# Lab notebook: an antibody Fv against a colicin immunity protein

One glutamate sets the tone of this site: it lies on a helical face where several other acids crowd close, with greasy side chains between them. The target is a colicin immunity protein from Gammaproteobacteria, and the binder is an antibody Fv, made of a VH and a VL domain. All structures here are modelled, and each change in binding is predicted, not measured.

Target sequence: MNDVQNRRILALLDMLYNTLGNKTTCKVCHKYFILILSVMNNLTINYGTETSPELSGISYEDANALITELILFIEDVDAENHEAYPGHLNEIKRILNFAIAA

Starting binder: VH: EVQLVESGGGLVQPGGSLRLSCAASGFTISDFIMHWVRQAPGKGLEWVAGIWSSKSSTYYADSVKGRFTISADTSKNTAYLQMNSLRAEDTAVYYCARANYGGYGGFAYWGQGTLVTVSS VL: DIQMTQSPSSLSASVGDRVTITCRASQFVYDYSLAWYQQKPGKAPKLLIYGASSLQSGVPSRFSGSGSGTDFTLTISSLQPEDFATYYCQQTRIRTRTFGQGTKVEIK

Structure prediction before any mutation:
């Protein structure tokens, strides 16, 4: 169940990255950012409660790092800092893959 | 319980230096971006600097770049603000704050502040 | 470089009044990058609203936030005695953050 949400985030990140790699700006990129933030915000809200959905094995600290990295990614997209894009994507995927393996 | 306690404020002459400390408890500072925010007497809030120590990333307001250095010591769970070349306009209460990115970077936790007075 | 301009700078109101404070950004601000704070004299600020419209834990439901892009609003639906304070908006980009100049809410 929570593994499905992590895979959804990864799929959205791949679609966003491909869109950014071909264009400098687009309305579709904004929609992907909002969707990813919405899913990741649910991670933070649900952390540590028995009654709330959560990503499997992800800590509050890791959820916070995911959201922080995504926001830094958005800021670098706004600044057209193309050199930073792979680093952000790889770090977000690293945190999600670690959480899934747990 | 999350707590932030600032210390190191005081009176200093223009051109002088001062180091502020923010001792954190209830969380590990390297997991979050730690920030300094200042407020001059009777004035509004001004963001000063931030540090994400696990990434070795620092961020500064233009008004303090080159004069202030933010740092962290994870073994003491403490953030620092080294303030050099102080000016009268640096007079303020300095707050330590923690960004909570589950809350999209809002400062959910604040210390009580430490007063820095730069006066001849 | 995103400047945040609050309106009004101050206002007088009575207990029970509906209070509206606006914050205008000089550039586009994502909804997730907008926060509101309350500050009483001699105290640290208190986070009220994050993500433009999400209520911080422990904050009374009479506080609400709305808006998007460059125009954001904090509303207090029925002002209480403890709500007389100064209110700040903030854009919360990680690399540079900017507060509005503040809005003082006083007893009429």
């Amino acid at each position: 169940m929570n593994d499905v949400q992590n895979r959804r985030i990864l799929a959205l990140l791949d679609m966003l990255y491909n869109t950014l790699g071909n264009k400098t700006t687009c309305k579709v990129c904004h929609k992907y950012f909002i969707l990813i933030l919405s899913v990741m915000n649910n991670l933070t809200i649900n952390y540590g409660t028995e009654t709330s959905p959560e990503l499997s094995g992800i800590s509050y600290e890791d959820a916070n790092a995911l959201i922080t990295e995504l926001i830094l990614f958005i800021e670098d997209v706004d600044a057209e800092n193309h050199e930073a894009y792979p680093g952000h994507l790889n770090e977000i995927k690293r945190i999600l893959n670690f959480a899934i393996a747990a | 319980e999350v707590q932030l306690v600032e210390s190191g404020g005081g009176l200093v002459q223009p051109g002088g230096s001062l180091r502020l400390s923010c001792a954190a408890s209830g969380f590990t500072i390297s997991d979050f971006i730690m920030h300094w925010v200042r407020q001059a007497p009777g004035k509004g809030l001004e963001w000063v600097a931030g540090i994400w120590s696990s990434k070795s990333s620092t961020y500064y307001a233009d008004s303090v770049k080159g004069r202030f250095t933010i740092s962290a010591d994870t073994s003491k769970n403490t953030a620092y603000l080294q303030m050099n070349s102080l000016r009268a306009e640096d007079t303020a209460v300095y707050y330590c704050a923690r960004a909570n990115y589950g809350g999209y970077g809002g400062f959910a936790y604040w210390g009580q502040g430490t007063l820095v007075t730069v006066s001849s | 470089d995103i400047q945040m301009t609050q309106s009004p700078s101050s206002l007088s109101a009575s207990v029970g009044d509906r209070v509206t404070i606006t914050c205008r950004a000089s550039q586009f601000v994502y909804d997730y990058s907008l926060a509101w704070y309350q500050q009483k004299p001699g105290k640290a600020p208190k986070l009220l609203i994050y993500g433009a419209s999400s209520l911080q834990s422990g904050v009374p439901s009479r506080f609400s936030g709305s808006g998007s892009g460059t125009d954001f609003t904090l509303t207090i639906s029925s002002l209480q005695p403890e709500d007389f304070a100064t209110y700040y908006c903030q854009q919360t980009r990680i690399r540079t953050r900017t507060f509005g100049q503040g809005t003082k809410v006083e007893i009429k």

Numbering runs sequentially along each chain, so it may differ from standard antibody schemes.

The glutamate is Glu75, with Asp76 and Asp78 beside it. In the starting model, VL Arg95 forms salt bridges with Glu75 and Asp76, VL Arg93 forms one with Asp78, and VL Tyr30 hydrogen-bonds to Asp78. VL Ile94 packs against Thr68, Ile71 and Leu72. On the VH side, Trp52 packs on Ala65, Thr68 and Leu72, while Asp31 lies against Glu61, acid facing acid.

Each variant below is compared with the best design so far, and carries two mutations.

## VH G102L with VL R95N

Position 102 is in CDR-H3 and position 95 in CDR-L3. My guess is that G102L/R95N weakens binding severely. Gly102 makes only slight contact with the target, near Asn41, Thr44, Asn64 and Ile67. Arg95 does much more: besides its two salt bridges, it packs on Leu72, hydrogen-bonds to that residue's backbone, and offers its own backbone to Glu75. The model cannot place the variant reliably, so there are no new contacts to read. Asparagine has no charge to offer the acids, which may contribute, but the pair does not separate the two mutations. The starting design stays.

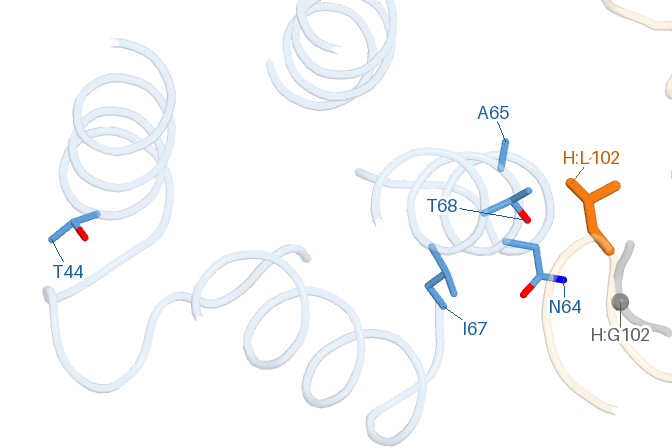
Close-up of VH G102L, old side chain gray, new one orange, with target residues Thr44, Asn64, Ala65, Ile67 and Thr68 in blue. Only one of the repeated predictions is pictured each time, with dashes for its possible hydrogen bonds; the text counts only contacts that most of the models share.

## VH R98A with VL F28L

Arg98 is at the start of CDR-H3 and Phe28 is in CDR-L1. R98A/F28L in the binder, when compared with the best design so far, is predicted to produce much looser binding. Yet Arg98 has no lasting contact with the target, and Phe28 only grazes His30. The variant again lacks a trustworthy placement. The contacts do not explain so large a predicted loss. The starting design stays.

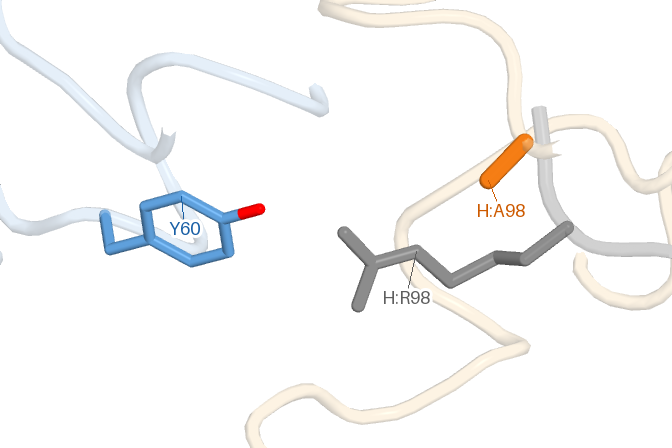
Close-up of VH R98A, with target residue Tyr60.

## VL F28N with VL R95K

Both mutations are in the light chain, in CDR-L1 and CDR-L3. The interaction made by the F28N/R95K variant is predicted to lose strength against the best design so far. Asn28 only brushes Asn2 and Gln5. Lys95 keeps the packing on Leu72, the backbone hydrogen bond to Glu75 and the salt bridge with Asp76, but loses the salt bridge with Glu75 and the hydrogen bond to the backbone of Leu72. The binder also shifts: VL Tyr30 leaves His30, and VL Tyr32 leaves Leu37 and Ile74. Lysine keeps the positive charge but makes fewer polar contacts here, which may be part of the cost. The starting design stays.

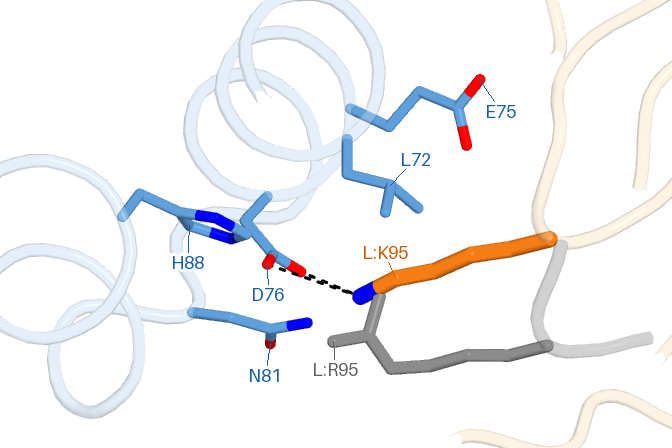
Close-up of VL R95K, with target residues Leu72, Glu75, Asp76, Asn81 and His88.

## VH Y104F with VL Y32K

Position 104 is in CDR-H3 and position 32 in CDR-L1. With Y104F/Y32K, the binder is predicted to hold the target less firmly. Tyr104 packs on Leu37 and Asn41 and hydrogen-bonds to Asn41; in a shifted pose, Phe104 packs on Asn64, Ile67 and Ile71 instead. Tyr32 packs on Leu37, Ile71 and Ile74, whereas Lys32 finds no stable partner. VH Lys55 gains a salt bridge with Glu69. A charged lysine is probably a poor match for those greasy neighbors, though the pair leaves the blame unassigned. The starting design stays.

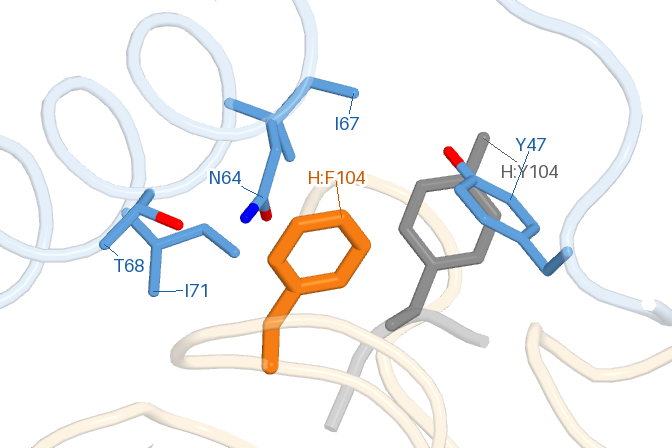
Close-up of VH Y104F, the old binder laid onto the new pose, with target residues Tyr47, Asn64, Ile67, Thr68 and Ile71.

## VH N100D with VL Y30R

Position 100 is in CDR-H3 and position 30 in CDR-L1. The N100D/Y30R variant of the binder is predicted to gain affinity. Asn100 touches Tyr60 only lightly, and Asp100 has no steady contact. Tyr30 packs on His30, Ile74 and Asp78 and hydrogen-bonds to Asp78. Arg30 packs on Met15 and Ile74, hydrogen-bonds to Thr19 and forms a salt bridge with Asp78. There are losses too: VH Trp52 leaves Ala65, VL Arg93 gives up its salt bridge with Asp78, and VL Arg95 its hydrogen bond to the backbone of Leu72. Arginine's positive charge suits Asp78, a likely but unisolated reason for the gain. Asp100 and Arg30 are carried forward.

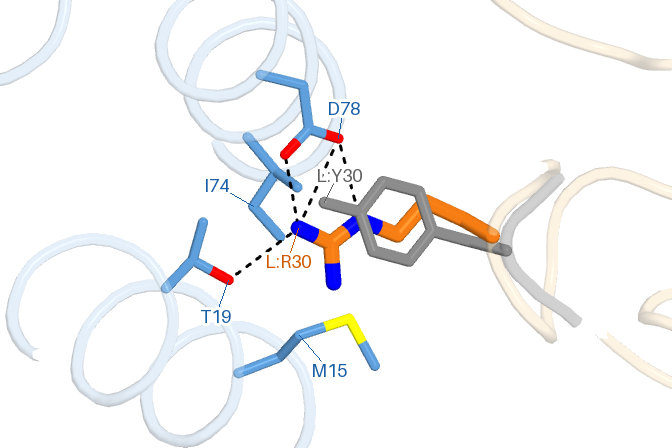
Close-up of VL Y30R, the old binder laid onto the new pose, with target residues Met15, Thr19, Ile74 and Asp78.

## VH D31H with VH W52T

These positions are in CDR-H1 and CDR-H2. With D31H/W52T in place, the binder appears, in the prediction, to underperform the best design so far by a wide margin. His31 looks favorable by itself: it still packs on Glu61, now hydrogen-bonds to it, and adds a backbone hydrogen bond to Asn64. Trp52 packs on Thr68, Glu69 and Leu72, and Thr52 holds none of them. VL Arg95 also leaves Leu72. Threonine is probably too small to replace the tryptophan's surface, although the mutations were not tried apart. Asp31 and Trp52 stay.

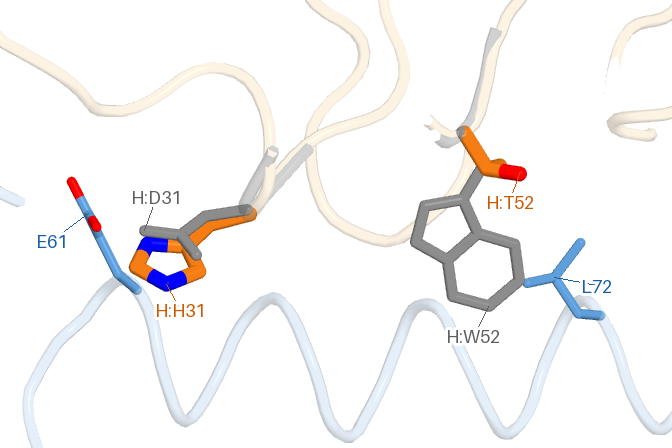
Close-up of VH D31H and W52T, the old binder laid onto the new pose, with target residues Glu61 and Leu72.

## VH D31L with VH Y101L

Position 31 returns, now with position 101 in CDR-H3. My guess is that D31L/Y101L leaves binding about unchanged. Leu31 still packs on Glu61, without an acid facing it, and gains a backbone hydrogen bond to Asn64. Tyr101 packs on Thr68 and Ile71; Leu101 packs on Arg8, Ile9 and Tyr60. Elsewhere VH Trp52 regains Ala65, VH Asp100 forms a salt bridge with Arg8, and the backbone of VH Gly102 hydrogen-bonds to Asn64. The gains may simply offset the loss of the aromatic ring. Neither mutation is carried forward.

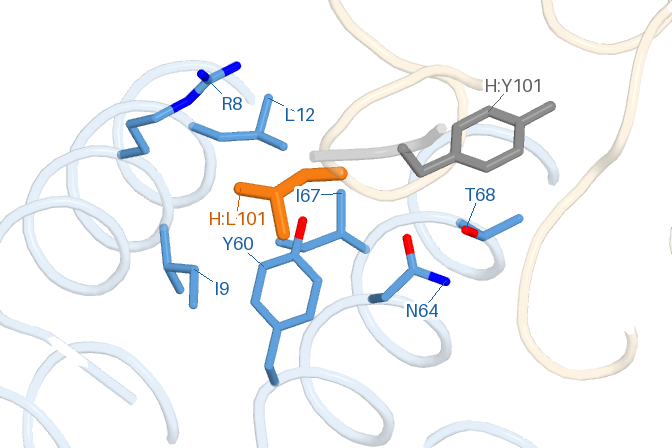
Close-up of VH Y101L, with target residues Arg8, Ile9, Leu12, Tyr60, Asn64, Ile67 and Thr68.

## VH G102A with VH Y104P

Both mutations are in CDR-H3. G102A/Y104P in the binder, when compared with the best design so far, is predicted to produce looser binding. Gly102 gives a backbone hydrogen bond to Arg8; Ala102 packs on Asn64 instead. Tyr104 packs on Arg8 and Leu12, while Pro104 meets Ile71. VH Ile33 loses Thr68, and VH Tyr101 loses both Thr68 and Ile71. Proline lacks the aromatic ring that covered Arg8 and Leu12, which may matter, but alanine arrived with it. Gly102 and Tyr104 stay.

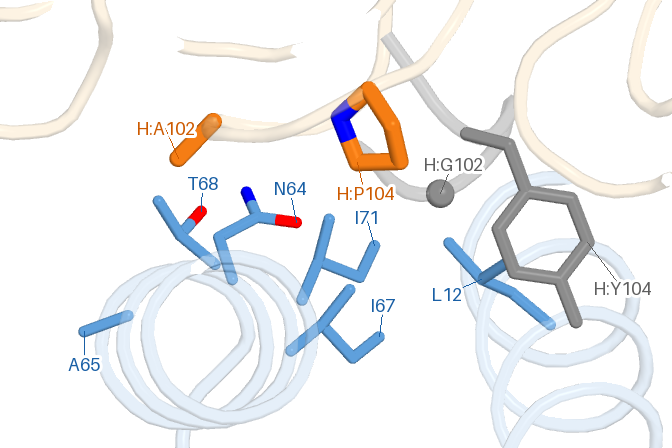
Close-up of VH Y104P and G102A, the old binder laid onto the new pose, with target residues Leu12, Asn64, Ala65, Ile67, Thr68 and Ile71.

## VH Y104F with VL Y32F

Y104F is tried again, this time with phenylalanine at VL 32. The interaction made by the Y104F/Y32F variant is predicted to gain strength over the best design so far. Phe104 keeps the packing on Arg8 and Leu12. Phe32 keeps Leu12, Met15 and Ile71 and adds Ile74. VL Tyr50 now packs on Arg8, while VH Ile33 loses Thr68 and VL Arg95 loses its backbone hydrogen bond to Glu75. Neither tyrosine was hydrogen-bonding to the target in this pose, so dropping a polar hydroxyl in largely greasy surroundings may help. Phe104 and Phe32 are both carried forward.

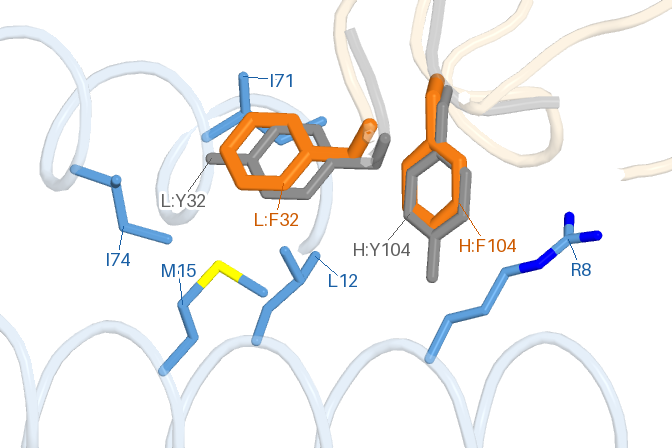
Close-up of VL Y32F and VH Y104F, with target residues Arg8, Leu12, Met15, Ile71 and Ile74.

## VH Y101T with VL F32Q

One mutation is in CDR-H3, the other in CDR-L1. With Y101T/F32Q, the binder is predicted to hold the target far less firmly. Tyr101 packs on Thr68 and Ile71, and VL Phe32 on Leu12, Met15, Ile71 and Ile74. The model offers no dependable placement for the replacements. Both exchange an aromatic ring for a smaller polar group, a plausible mismatch with these mainly greasy partners. Tyr101 and Phe32 stay.

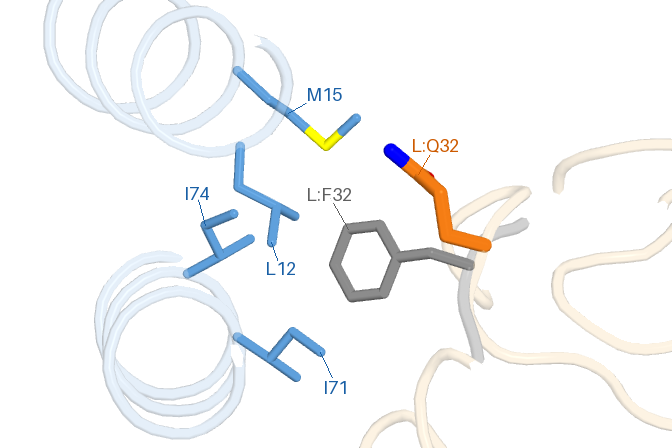
Close-up of VL F32Q, the variant laid onto the earlier design's pose, with target residues Leu12, Met15, Ile71 and Ile74.

## VH D31R with VH G102P

These mutations are in CDR-H1 and CDR-H3. The D31R/G102P variant of the binder is predicted to gain affinity. Asp31 packs on Glu61 despite their like charges. Arg31 packs there too, hydrogen-bonds to the backbone of Glu61, forms a salt bridge with Asp62, and adds a backbone hydrogen bond to Asn64. Pro102 keeps the backbone hydrogen bond to Arg8 and gains packing on Gln5, Tyr60, Asn64 and Ile67. VH Tyr101 now reaches Asn64 and Ile67 as well. Swapping a negative charge for a positive one beside acids is a likely help, but proline's share is unknown. Arg31 and Pro102 are carried forward.

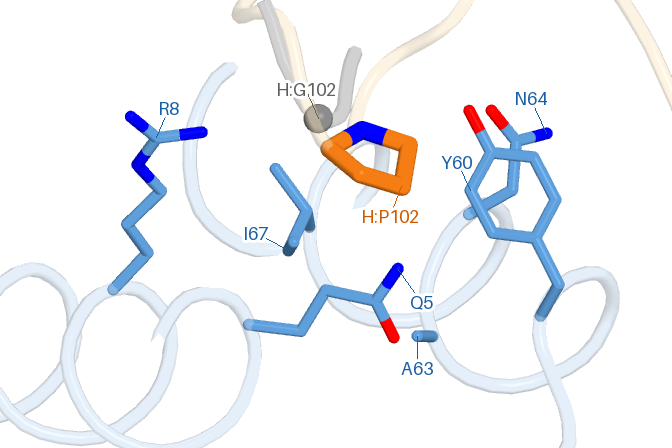
Close-up of VH G102P, with target residues Gln5, Arg8, Tyr60, Ala63, Asn64 and Ile67.

## VH F104R with VL I94V

One mutation is in CDR-H3, the other in CDR-L3. With F104R/I94V in place, the binder appears, in the prediction, to fall far short of the best design so far. Phe104 packs on Arg8 and Leu12; Arg104 has no stable contact. Val94 keeps Leu72 and the backbone hydrogen bond to Glu75 and adds packing on Glu75, but loses Thr68 and Ile71. As the pose shifts, VH Arg31 loses its salt bridge with Asp62 and VH Phe32 leaves Glu61 and Asn64, while the backbone of VH Gly103 gains a hydrogen bond to Thr68. An arginine placed near Arg8 would probably be repelled, though valine may add to the loss. Phe104 and Ile94 stay.

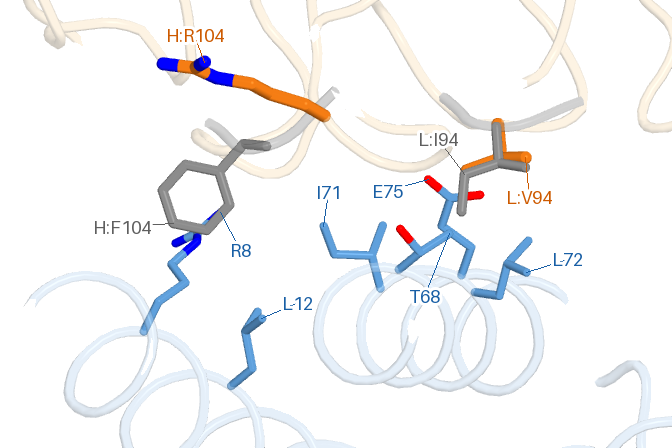
Close-up of VL I94V and VH F104R, with target residues Arg8, Leu12, Thr68, Ile71, Leu72 and Glu75.

## VH P102F with VL Y50W

Position 102 is in CDR-H3, and position 50 is a light-chain framework residue. My guess is that P102F/Y50W weakens binding severely. Phe102 keeps every contact of Pro102 and adds Ala63. Trp50 still packs on Arg8 but loses the hydrogen bond Tyr50 made to it. VH Ile33 gains Thr68, VH Trp52 gains Glu69, and VH Tyr101 loses Asn64. The contacts are largely preserved, so they do not account for the size of the predicted loss. Pro102 and Tyr50 stay.

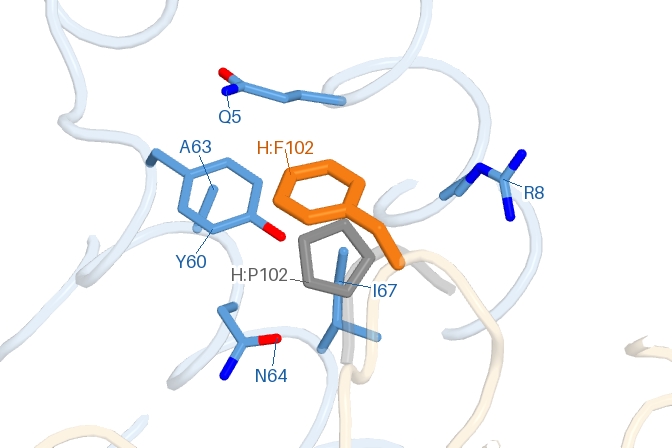
Close-up of VH P102F, with target residues Gln5, Arg8, Tyr60, Ala63, Asn64 and Ile67.

## VH Y101P with VL R30Y

Tyr101 is changed again, and VL 30 reverts to its starting tyrosine. Y101P/R30Y in the binder, when compared with the best design so far, is predicted to produce much looser binding. Tyr101 packs on Asn64, Ile67, Thr68 and Ile71 and gives a backbone hydrogen bond to Asn64; Pro101 only skims Tyr60. Tyr30 packs on His30 and Ile74 and hydrogen-bonds to His30 and Asp78, but the salt bridge with Asp78 and the hydrogen bond to Thr19 are gone. In the shifted pose, VH Pro102 and Phe104 lose their contacts with Arg8, VH Lys55 trades Glu69 for Glu91, VH Ile33 gains Thr68 and VH Trp52 gains Ala65. Losing the broad tyrosine surface probably costs binding, alongside any effect of the lost charge. Tyr101 and Arg30 stay.

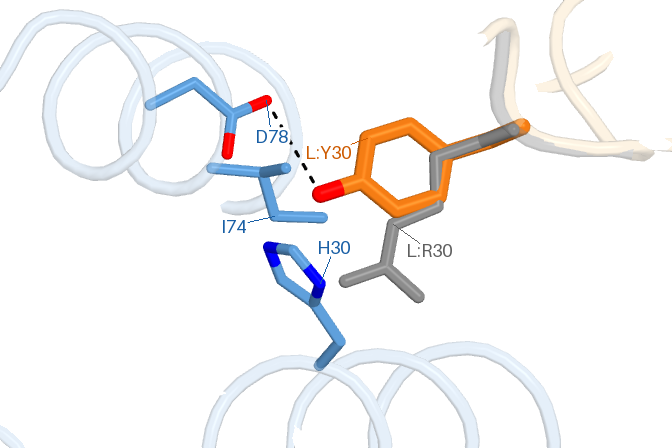
Close-up of VL R30Y, the old binder laid onto the new pose, with target residues His30, Ile74 and Asp78.

## VH R31P with VL R30I

Two arginines are replaced, one in CDR-H1 and one in CDR-L1. The interaction made by the R31P/R30I variant is predicted to lose a great deal of strength against the best design so far. Pro31 has no steady contact, so the links to Glu61, Asp62 and Asn64 disappear. Ile30 packs on Ile34, Leu37 and Ile74, without the links to Thr19 and Asp78. The binder settles in a different pose. Removing two positive charges from an acidic site is a likely cause, but their shares cannot be divided. Both arginines stay.

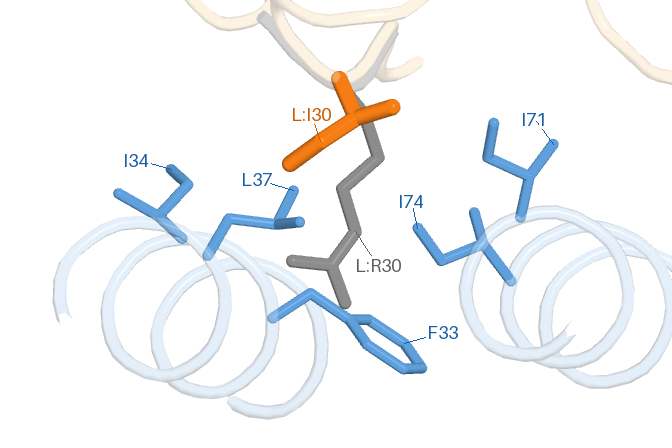
Close-up of VL R30I, the old binder laid onto the new pose, with target residues Phe33, Ile34, Leu37, Ile71 and Ile74.

## VH F32H with VL R30L

This pair changes CDR-H1 and, once more, VL 30. With F32H/R30L, the binder is predicted to hold the target far less firmly. VH Phe32 packs on Tyr60, Glu61 and Asn64; His32 keeps only Glu61, adding a hydrogen bond to it. Leu30 keeps Ile74 but not Thr19 or Asp78. VH Pro102 loses Ile67 and its backbone hydrogen bond to Arg8, and VH Phe104 leaves Arg8. VL Phe32 gains Leu37 and VL Arg95 a salt bridge with Glu75. Leucine cannot pair its side chain with Asp78 by charge, which may explain part of the loss. VH Phe32 and VL Arg30 stay.

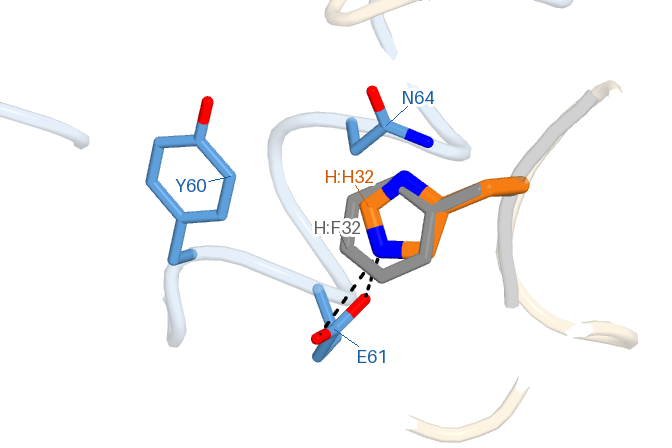
Close-up of VH F32H, the old binder laid onto the new pose, with target residues Tyr60, Glu61 and Asn64.

## The overall best design

The best overall is the design from D31R/G102P. It carries D31R, N100D, G102P and Y104F in VH, and Y30R and Y32F in VL. It is predicted to bind far more strongly than the start, with a confidently modelled interface.

Final binder: VH: EVQLVESGGGLVQPGGSLRLSCAASGFTISRFIMHWVRQAPGKGLEWVAGIWSSKSSTYYADSVKGRFTISADTSKNTAYLQMNSLRAEDTAVYYCARADYPGFGGFAYWGQGTLVTVSS VL: DIQMTQSPSSLSASVGDRVTITCRASQFVRDFSLAWYQQKPGKAPKLLIYGASSLQSGVPSRFSGSGSGTDFTLTISSLQPEDFATYYCQQTRIRTRTFGQGTKVEIK

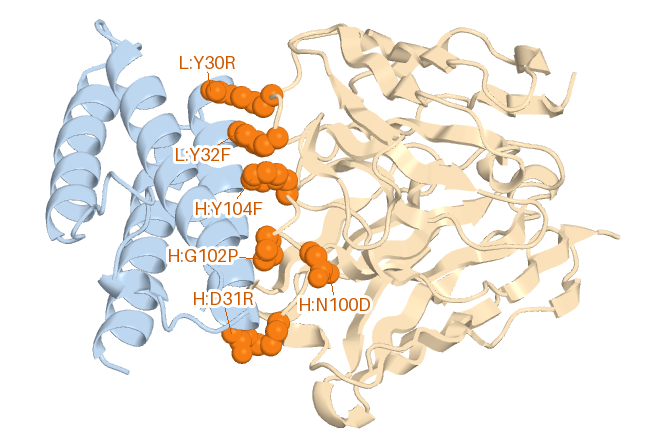
The whole final complex, target pale blue and binder pale orange, with the side chains that differ from the start as orange spheres.

## What this target wants from a binder

The predictions favor positive charge at the acidic edges and aromatic or greasy surface between them. Since mutations always came in pairs, each lesson is a lean, not a proof.

Arginine is favored at VL 30, by Asp78 and Thr19: tyrosine, isoleucine and leucine there all appeared in much weaker variants. At VL 95, beside Glu75 and Asp76, lysine and asparagine both came with losses. At VH 31, arginine came with a gain, leucine with no real change, and histidine and proline with large losses.

Between the acids, VL 32 favors phenylalanine against Leu12, Met15, Ile71 and Ile74, rather than lysine or glutamine. VH 104 favors phenylalanine by Arg8 and Leu12, rather than proline or arginine, though phenylalanine also appeared in one weaker pair. Large side chains look worth keeping at VH 32, 52 and 101, although leucine at 101 was tolerated alongside D31L. At VH 102, proline did better than alanine or phenylalanine in their pairs, for reasons the contacts leave open.

What to avoid, on these predictions, is an acid facing Glu61, a positive charge beside Arg8, and small or polar replacements where the helices offer a greasy surface.